Reading side-chain changes in an antibody against a HicA family toxin

The target is a type II toxin-antitoxin system HicA family toxin from the Parcubacteria group: MSRLKNWSFKDLENFLRDYKFNLGHIEGSHYFFNGRVNGIDRVVQVIYSKKEKGGQSDKTMKFAVKHSGIPKEYFMEWKASRSVHNEIID

The starting antibody Fv, numbered sequentially along each chain, is: VH: EVQLVESGPGLVQPSQSLSITCTVSGFEFKYSEIHWVRQSPGKGLEWLGVIRALDRTIYNAAFISRLSITKDNSKSQVFFKMNSLQPNDTAVYYCDRKSYGENGVAYWGQGTLVTVSA VL: DVLMTQSPLSLPVSLGDQASISCRSSQTLLHSNGKSYLEWYLQKPGQSPKLLIYKASNRAYGVPDRFSGSGSGTDFTLKISRVEAEDLGVYYCFQSLHRQNTFGGGTKLEIK

The two are predicted to dock like this:
């Protein structure tokens, strides 16, 4: 099963910023990033924890894929090489 | 250890097709992007194209009508095909993989010389 | 296409000299994430190219600190603080922001 493992808060934040998302608002430990993918406005929630162990939960990463509209394969590619598919955000 | 190895025909007749296989090892191939670059004898580097996740390709516009890049994840191979070769297509052909995570690195194959007879 | 212009085309030096190589792009290489997608490569005689600098100013793995990249947007510079024999070869800039990736024409670093 290809799961998105070992994504820290900073990893996911950097990924979202590389895909032209910007922090919109924060509610407690929940950071909400706004972006536009394939012509559709998107909001992605990232969970902040002062403890860096474990990274983002599987549930958080599942919702990041679903709500960003970015294919899971693009997350994997970015993690490996930091490459961005600009065609879906231009 | 990360390796990329190009395997090509060496000599090609004019108007024929070129097929080169890039065999990779030592990294997560499925989600890596693989670029193709050539260098004519005594000349500079020329970017030809890239294959990325979900088999997405971008080709150099000058080559798009005769170039095809595909891959087979189960074999960790990328296939470069270029049609209608002419003598000015004589070059060393490279595949390369870039990684810019915490420490940037690029892995290049040794290159394979393709000569198009005059 | 984005035109990548390097200067000089040939740079003769003595060992121990500082060297400076310029690359200019016809369109900005600055992404909205604040990063410029400009790379520097060295190709030594008989070898494949080797990455020196990525995103304008980051040294690649294993690259000595005598190499430094600077610049943003359209104008970029690679500096070598003290040229060594192993630094001789052809230097290329490369842009990866625009989908039609492009190399510069190259700068040959050679002994006077």
């Amino acid at each position: 099963m290809s799961r998105l493992k070992n994504w820290s808060f900073k990893d996911l934040e950097n990924f979202l910023r590389d895909y032209k998302f910007n922090l919109g608002h924060i509610e407690g430990s929940h950071y909400f990033f706004n972006g536009r993918v394939n012509g559709i406005d998107r909001v992605v929630q990232v969970i902040y924890s002062k403890k860096e162990k474990g990274g983002q939960s599987d549930k958080t990463m599942k919702f990041a894929v679903k709500h960003s509209g970015i294919p899971k394969e693009y997350f994997m590619e970015w993690k490996a090489s930091r490459s961005v598919h600009n065609e879906i955000i231009d | 250890e990360v390796q990329l190895v190009e395997s090509g025909p060496g000599l090609v007749q004019p108007s024929q097709s070129l097929s080169i296989t890039c065999t990779v090892s030592g990294f997560e191939f499925k989600y890596s992007e693989i670029h193709w670059v050539r260098q004519s004898p005594g000349k500079g580097l020329e970017w030809l194209g890239v294959i990325r996740a979900l088999d997405r390709t971008i080709y150099n516009a000058a080559f798009i009508s005769r170039l095809s890049i595909t891959k087979d994840n189960s074999k960790s191979q990328v296939f470069f095909k270029m049609n209608s070769l002419q003598p000015n297509d004589t070059a060393v052909y490279y595949c390369d993989r870039k990684s810019y995570g915490e420490n940037g690195v690029a892995y290049w194959g040794q290159g394979t010389l393709v000569t198009v007879s005059a | 296409d984005v035109l990548m212009t390097q200067s000089p085309l040939s740079l003769p030096v003595s060992l121990g000299d500082q060297a400076s190589i310029s690359c200019r792009s016809s369109q900005t290489l600055l992404h909205s994430n604040g990063k410029s997608y400009l790379e520097w490569y060295l190709q030594k005689p008989g070898q494949s190219p080797k990455l020196l600098i990525y995103k304008a100013s980051n040294r690649a793995y294993g690259v000595p600190d005598r190499f430094s990249g600077s610049g943003s947007g359209t104008d970029f510079t690679l500096k070598i603080s003290r040229v060594e024999a192993e630094d001789l070869g052809v230097y290329y800039c490369f842009q990866s922001l625009h989908r039609q990736n492009t190399f510069g024409g190259g700068t040959k670093l050679e002994i006077k």

All structures and binding effects described here are inferred by computation, and none has been observed experimentally.

Would dropping the candidate with heavy-chain Y to H at position 31 and A to N at position 53 mean missing a better binder? No, its predicted binding falls below the starting design, which remains the reference. Heavy-chain Y31, in CDR-H1, rests on the target's helical E73, M76 and E77. Heavy-chain A53, in CDR-H2, touches target E73, Y74 and E77 and hydrogen bonds to E77 through its backbone. The candidate cannot be placed reliably. A smaller ring at 31 or a polar amide at 53 may fit this helix poorly, but their effects cannot be separated.

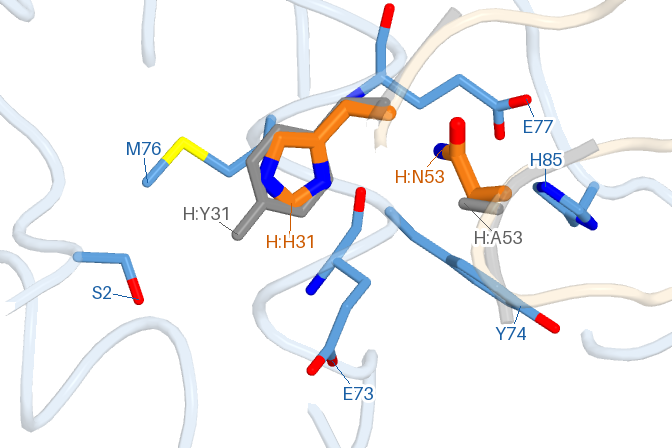
Heavy-chain Y to H at 31 and A to N at 53 are overlaid on the earlier pose near target E73, Y74, M76 and E77, with old side chains gray, new ones orange and target residues blue. Throughout, dashed lines are the polar contacts of just the one model drawn; the discussion ignores those that don't recur across predictions.

Does heavy-chain E to Q at position 33 disrupt association with the target? No, predicted association is about the same, and the reference stands. Heavy-chain E33 hydrogen bonds to target S83 but sits near the like charge of target E77. The neutral Q33 keeps the S83 bond and adds one to E77. That looks like better chemistry, yet it brings no clear gain.

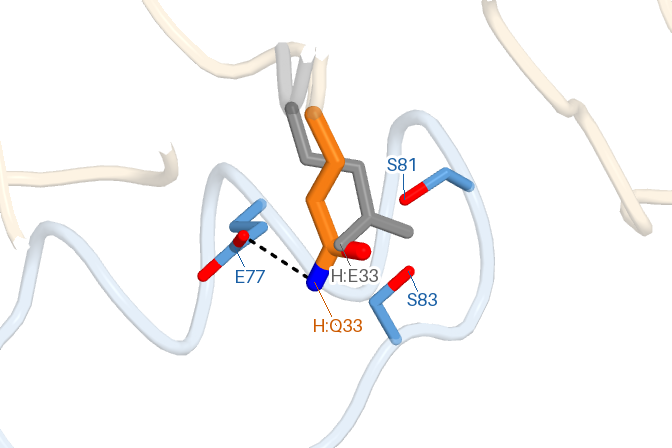
Heavy-chain E to Q at 33 is shown with target E77, S81 and S83.

With heavy-chain S to M at position 99 and G to D at position 101, is binding stronger or weaker? It is predicted to be weaker, so neither change is kept. In CDR-H3, S99 hydrogen bonds to the backbone of target A80, while G101 only grazes target R82. Methionine cannot make serine's bond, and replacing glycine may restrict the loop. An acid near R82 might seem attractive, but no dependable pose emerges to support such a pairing.

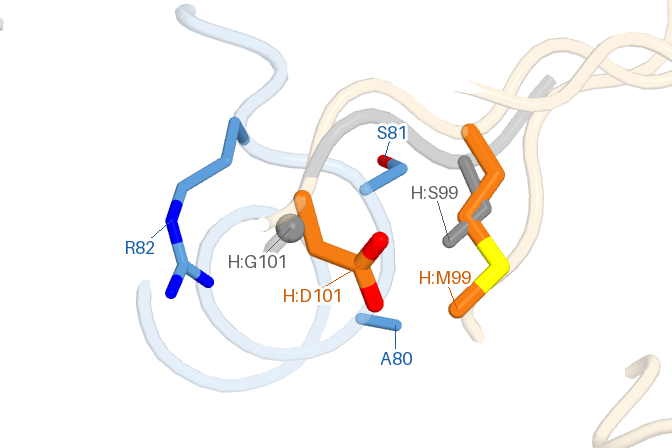
Heavy-chain S to M at 99 and G to D at 101 appear beside target A80, S81 and R82.

What verdict fits heavy-chain R to L at position 52, S to T at position 99 and Y to T at position 100? Unfavourable: modelled binding goes down, and the reference is unchanged. Heavy-chain R52 hydrogen bonds to the backbone of target V84 and lies against H85, while heavy-chain S99 and Y100 meet target A80 and R82. The candidate's placement is uncertain. Losing arginine's hydrogen-bond donors or tyrosine's broad ring could each be costly, though no single change can be blamed.

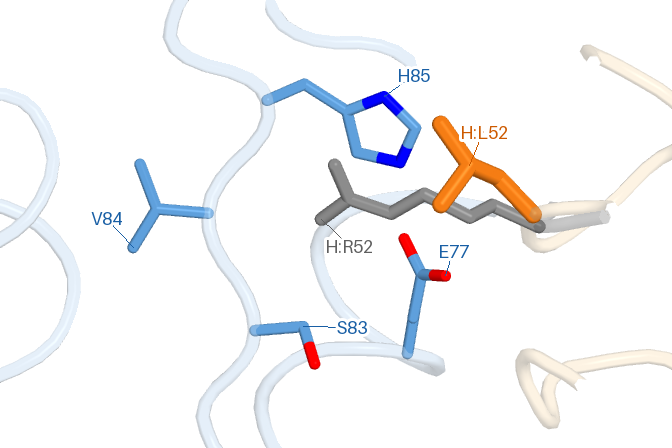
Heavy-chain R to L at 52 is overlaid on the earlier pose near target E77, S83, V84 and H85.

How does heavy-chain E to Q at position 33 with I to Y at position 58 rank against the reference? Above it in predicted binding, so both changes enter the new reference. Heavy-chain Q33 hydrogen bonds to target S81 and S83. Heavy-chain I58 has no steady contact, whereas the longer Y58 reaches target E87 with a hydrogen bond. Heavy-chain R52 also settles against target E77, and heavy-chain Y100 gains contact with target S81 and a backbone bond to A80. Since Q33 alone is neutral, the tyrosine probably makes the difference, at least in its company.

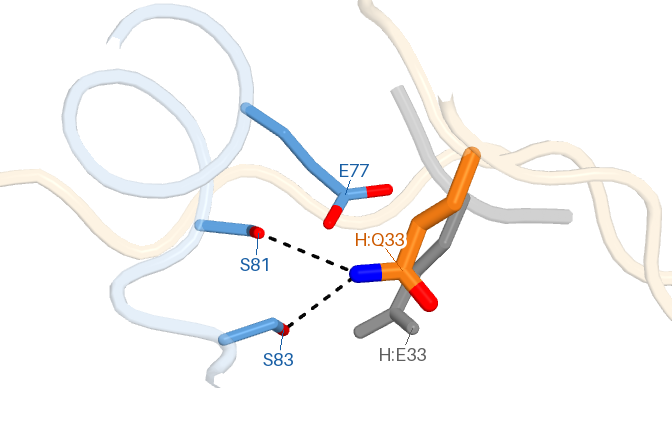
Heavy-chain E to Q at 33 is drawn among target E77, S81 and S83.

Would a better binder be lost by discarding heavy-chain Y to K at position 31 and Y to V at position 58, combined with light-chain S to N at position 32? No, predicted binding declines sharply, and all are discarded. In the reference, heavy-chain Y31 covers target E73 and M76, heavy-chain Y58 bonds to target E87, and light-chain S32 bonds to target K20. No trustworthy pose remains. Lysine lacks the flat ring and valine lacks the hydroxyl, so disturbing several separate contacts at once may explain the large drop.

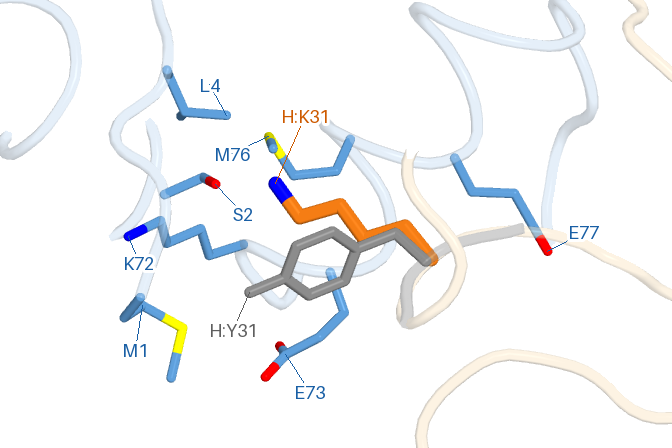
Heavy-chain Y to K at 31 is overlaid on the earlier pose near target E73, M76 and E77.

Does heavy-chain S to I at position 99 interfere with association? No, association is predicted to improve, and this candidate becomes the reference. Heavy-chain I99 gives up serine's bond to target A80 and leans on target S81. The backbone bond of heavy-chain Y100 moves from A80 to S81, and light-chain H31 gains contacts with target I89 and D90. Meanwhile, heavy-chain Q33 loses its bond to S81 and heavy-chain R52 leaves target E77. A branched, nonpolar side chain seems to seat the loop better. Methionine and threonine came with other changes, so their results say little about this position alone.

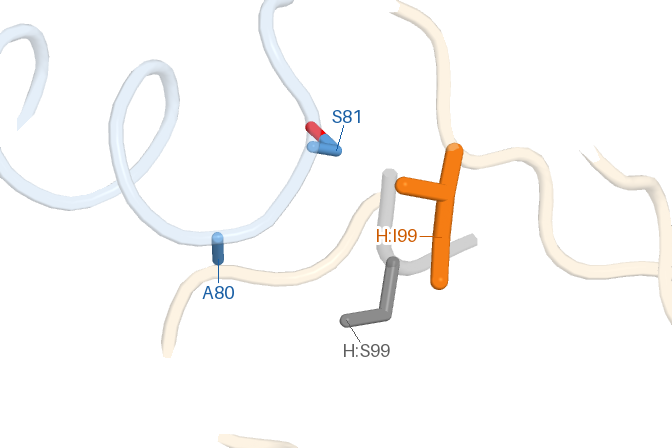
Heavy-chain S to I at 99 is shown with target A80 and S81.

Which word suits binding after heavy-chain Y to K at position 100 and light-chain K to D at position 35, stronger or weaker? Much weaker, by prediction, so the reference holds. Heavy-chain Y100 pairs its backbone with that of target S81, and light-chain K35 forms a salt bridge with target D18. The candidate has no reliable pose, but charge suggests an explanation: D35 would face another acid, and K100 would lie near target R82. Either mismatch could contribute.

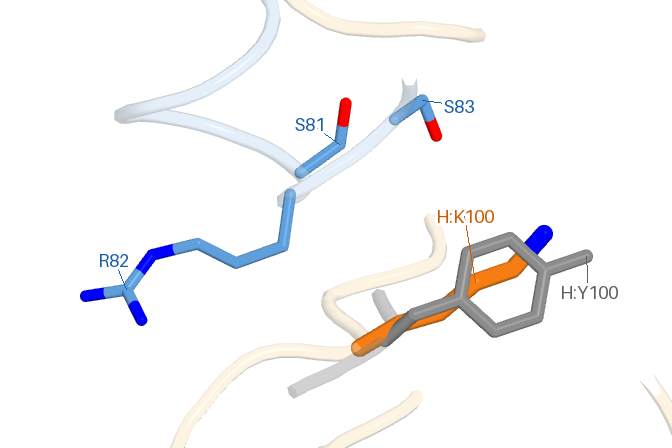
Heavy-chain Y to K at 100 appears beside target S81, R82 and S83.

What is the verdict on heavy-chain A to V at position 53? Favourable: computed binding goes up, and valine joins the reference. Heavy-chain A53 by now touches target E73 and E77, with its backbone bonded to E77. V53 keeps all this and also reaches the ring of target Y74, although heavy-chain Y31 loses touch with E73. A little more nonpolar bulk probably fills the space against the helix.

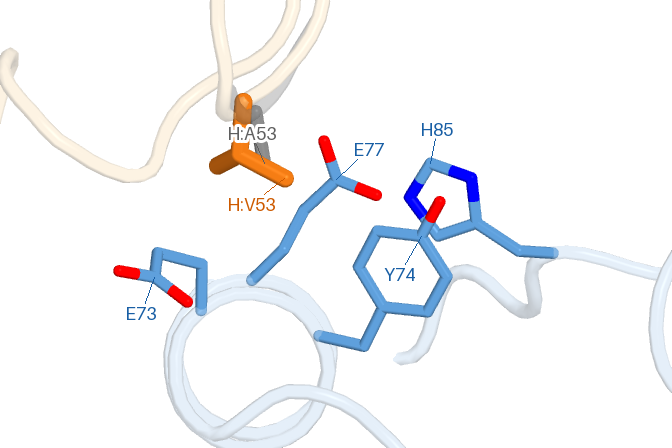
Heavy-chain A to V at 53 is drawn with target E73, Y74, E77 and H85.

Where does heavy-chain L to Y at position 54 rank against the reference? Far below it in predicted binding, so leucine stays. Heavy-chain L54 rests against target E73, and with tyrosine the complex cannot be modelled with confidence. The long, rigid ring may not fit at this end of the helix, even though added bulk helps one position earlier.

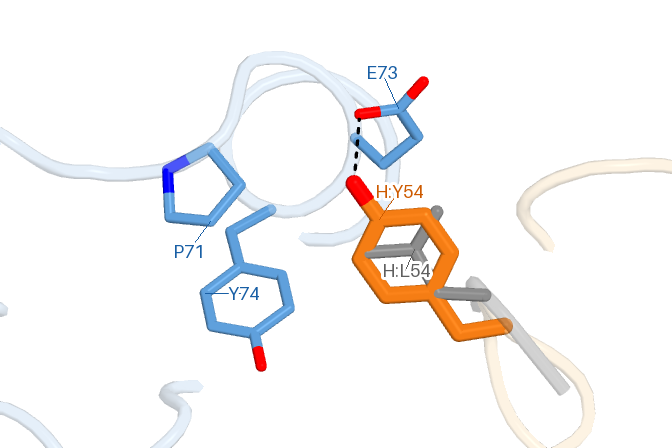
Heavy-chain L to Y at 54 is shown near target P71, E73 and Y74.

Would leaving out heavy-chain Y to F at position 100 mean passing over a better binder? No, predicted binding declines, and the reference keeps tyrosine. The backbone bond between heavy-chain Y100 and target S81 disappears, and F100 only brushes target S81 and R82. Removing a hydroxyl cannot directly remove a backbone bond, so a shift of the loop is the likelier cause.

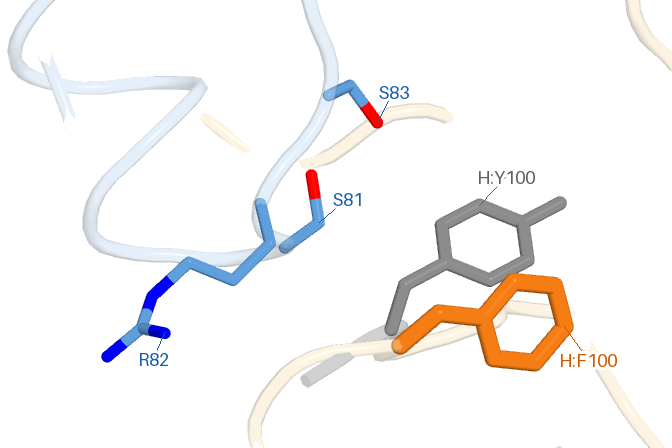
Heavy-chain Y to F at 100 appears with target S81, R82 and S83.

Does light-chain H to F at position 31 disturb association? No, modelled association is essentially unaffected, and the change is not kept. In CDR-L1, H31 lies against target N86 and I89 and hydrogen bonds to D90. F31 loses that bond but touches all of these residues and target K20 as well. Wider packing appears to offset the lost polar contact.

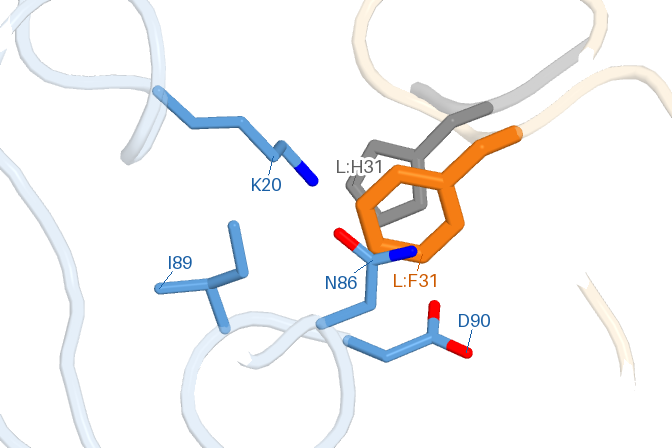
Light-chain H to F at 31 is drawn among target K20, N86, I89 and D90.

Is binding stronger or weaker with heavy-chain R to K at position 56, Y to F at position 100 and G to A at position 104? Stronger in the prediction, and all three pass into the reference. Heavy-chain K56 keeps arginine's contact with target Y74 but loses its salt bridge to E87. Heavy-chain F100 now retains the backbone bond to target S81, and position 104 has no steady target contact before or after. The contacts do not explain the gain. Since F100 alone does worse, its companions evidently matter, perhaps because alanine steadies CDR-H3.

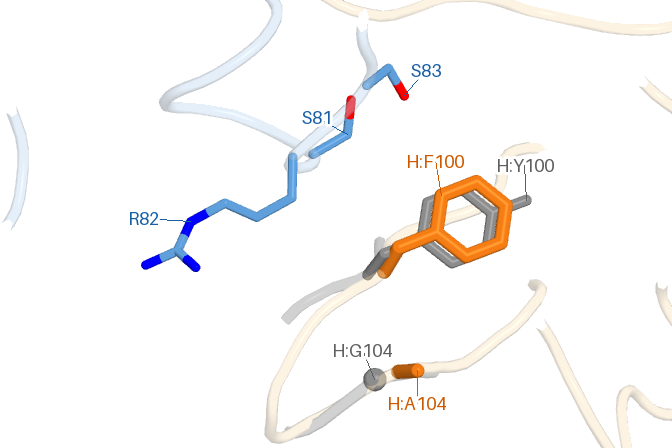
Heavy-chain Y to F at 100 and G to A at 104 are shown with target S81, R82 and S83.

What verdict does heavy-chain L to R at position 54 earn? Unfavourable: expected binding goes down, and leucine again stays. Heavy-chain R54 keeps the contact with target E73 and adds P71, but forms no salt bridge, while heavy-chain K56 loses target Y74. Together with the tyrosine result, this suggests that the site prefers a compact, nonpolar side chain despite the nearby acid.

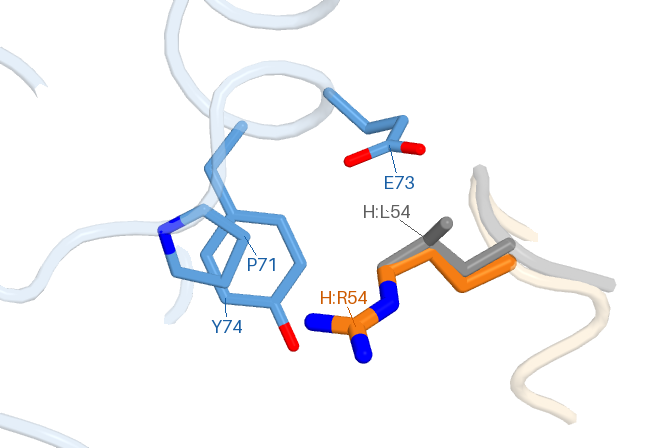
Heavy-chain L to R at 54 appears near target P71, E73 and Y74.

How should light-chain S to N at position 36 with H to F at position 98 be ranked? Level with the reference in predicted binding, so the pair is not adopted. Neither position, in CDR-L1 and CDR-L3 respectively, makes steady contact with the target before or after, which fits the flat result.

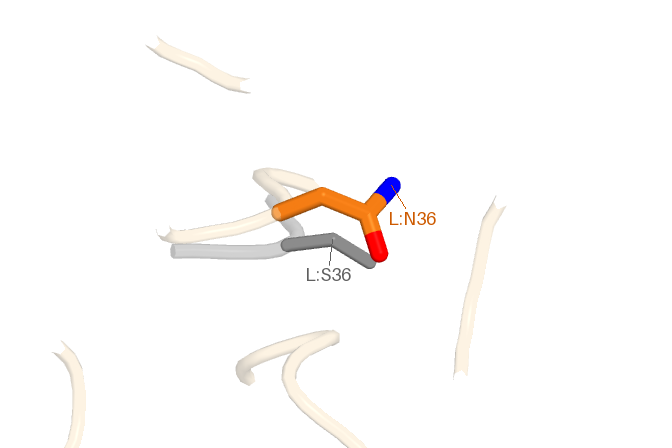
Light-chain S to N at 36 is shown, with no target residue close enough to draw.

Would dropping heavy-chain T to K at position 57 and A to S at position 106, combined with light-chain S to N at position 96 and H to F at position 98, mean missing a better binder? Yes, it is predicted to bind better and becomes the reference. Of these positions, only light-chain 98 gains steady contact, laying its new ring against target N86, E87 and D90. Heavy-chain L54 gains target P71 and Y74, and heavy-chain I99 regains target S81, while heavy-chain K56 loses Y74. F98 makes no such contacts in the previous candidate, so the accompanying changes may help position it, and it cannot take sole credit.

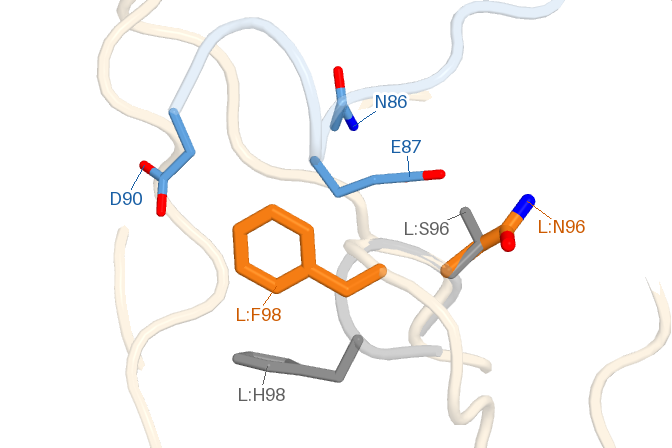
Light-chain H to F at 98 and S to N at 96 are drawn with target N86, E87 and D90.

This candidate is the best overall, with a confidently modelled interface and predicted binding far better than at the start: VH: EVQLVESGPGLVQPSQSLSITCTVSGFEFKYSQIHWVRQSPGKGLEWLGVIRVLDKKYYNAAFISRLSITKDNSKSQVFFKMNSLQPNDTAVYYCDRKIFGENAVSYWGQGTLVTVSA VL: DVLMTQSPLSLPVSLGDQASISCRSSQTLLHSNGKSYLEWYLQKPGQSPKLLIYKASNRAYGVPDRFSGSGSGTDFTLKISRVEAEDLGVYYCFQNLFRQNTFGGGTKLEIK

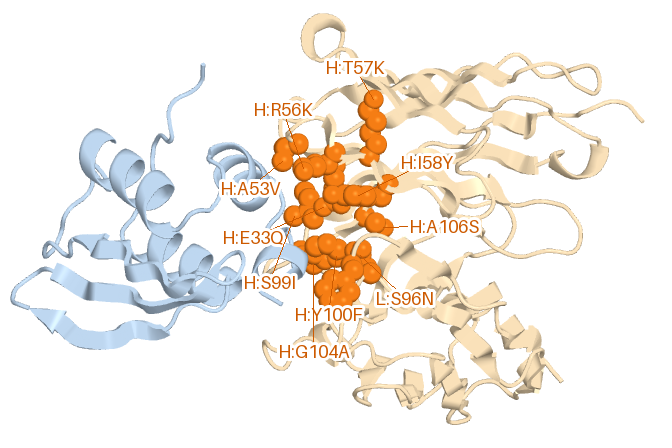
The whole final complex shows the target in pale blue, the binder in pale orange and side chains that differ from the start as orange spheres.

Against the target's P71 to E77 stretch, the predictions favour nonpolar packing of modest size: valine at heavy-chain 53 and leucine at 54, with heavy-chain Y31 over M76. Along target A80 to H85, they favour isoleucine at heavy-chain 99 and an aromatic residue at 100 whose backbone can pair with S81. Polar heavy-chain partners complete this region, with Q33 bonding to S83, R97 to the A80 backbone, and R52 to E77 and H85. Heavy-chain Y58 appears helpful when introduced, although its bond to E87 is absent from the final model.

On the light chain, the favoured design sets K35 against target D18, S32 and N33 against K20, and the rings of H31, Y37 and F98 around the N86 to D90 stretch. The predictions argue against tyrosine or arginine at heavy-chain 54. Less certainly, because these changes come in groups, they also discourage removing the ring at heavy-chain 31 or 100, replacing heavy-chain R52 with leucine, or placing an acid opposite target D18.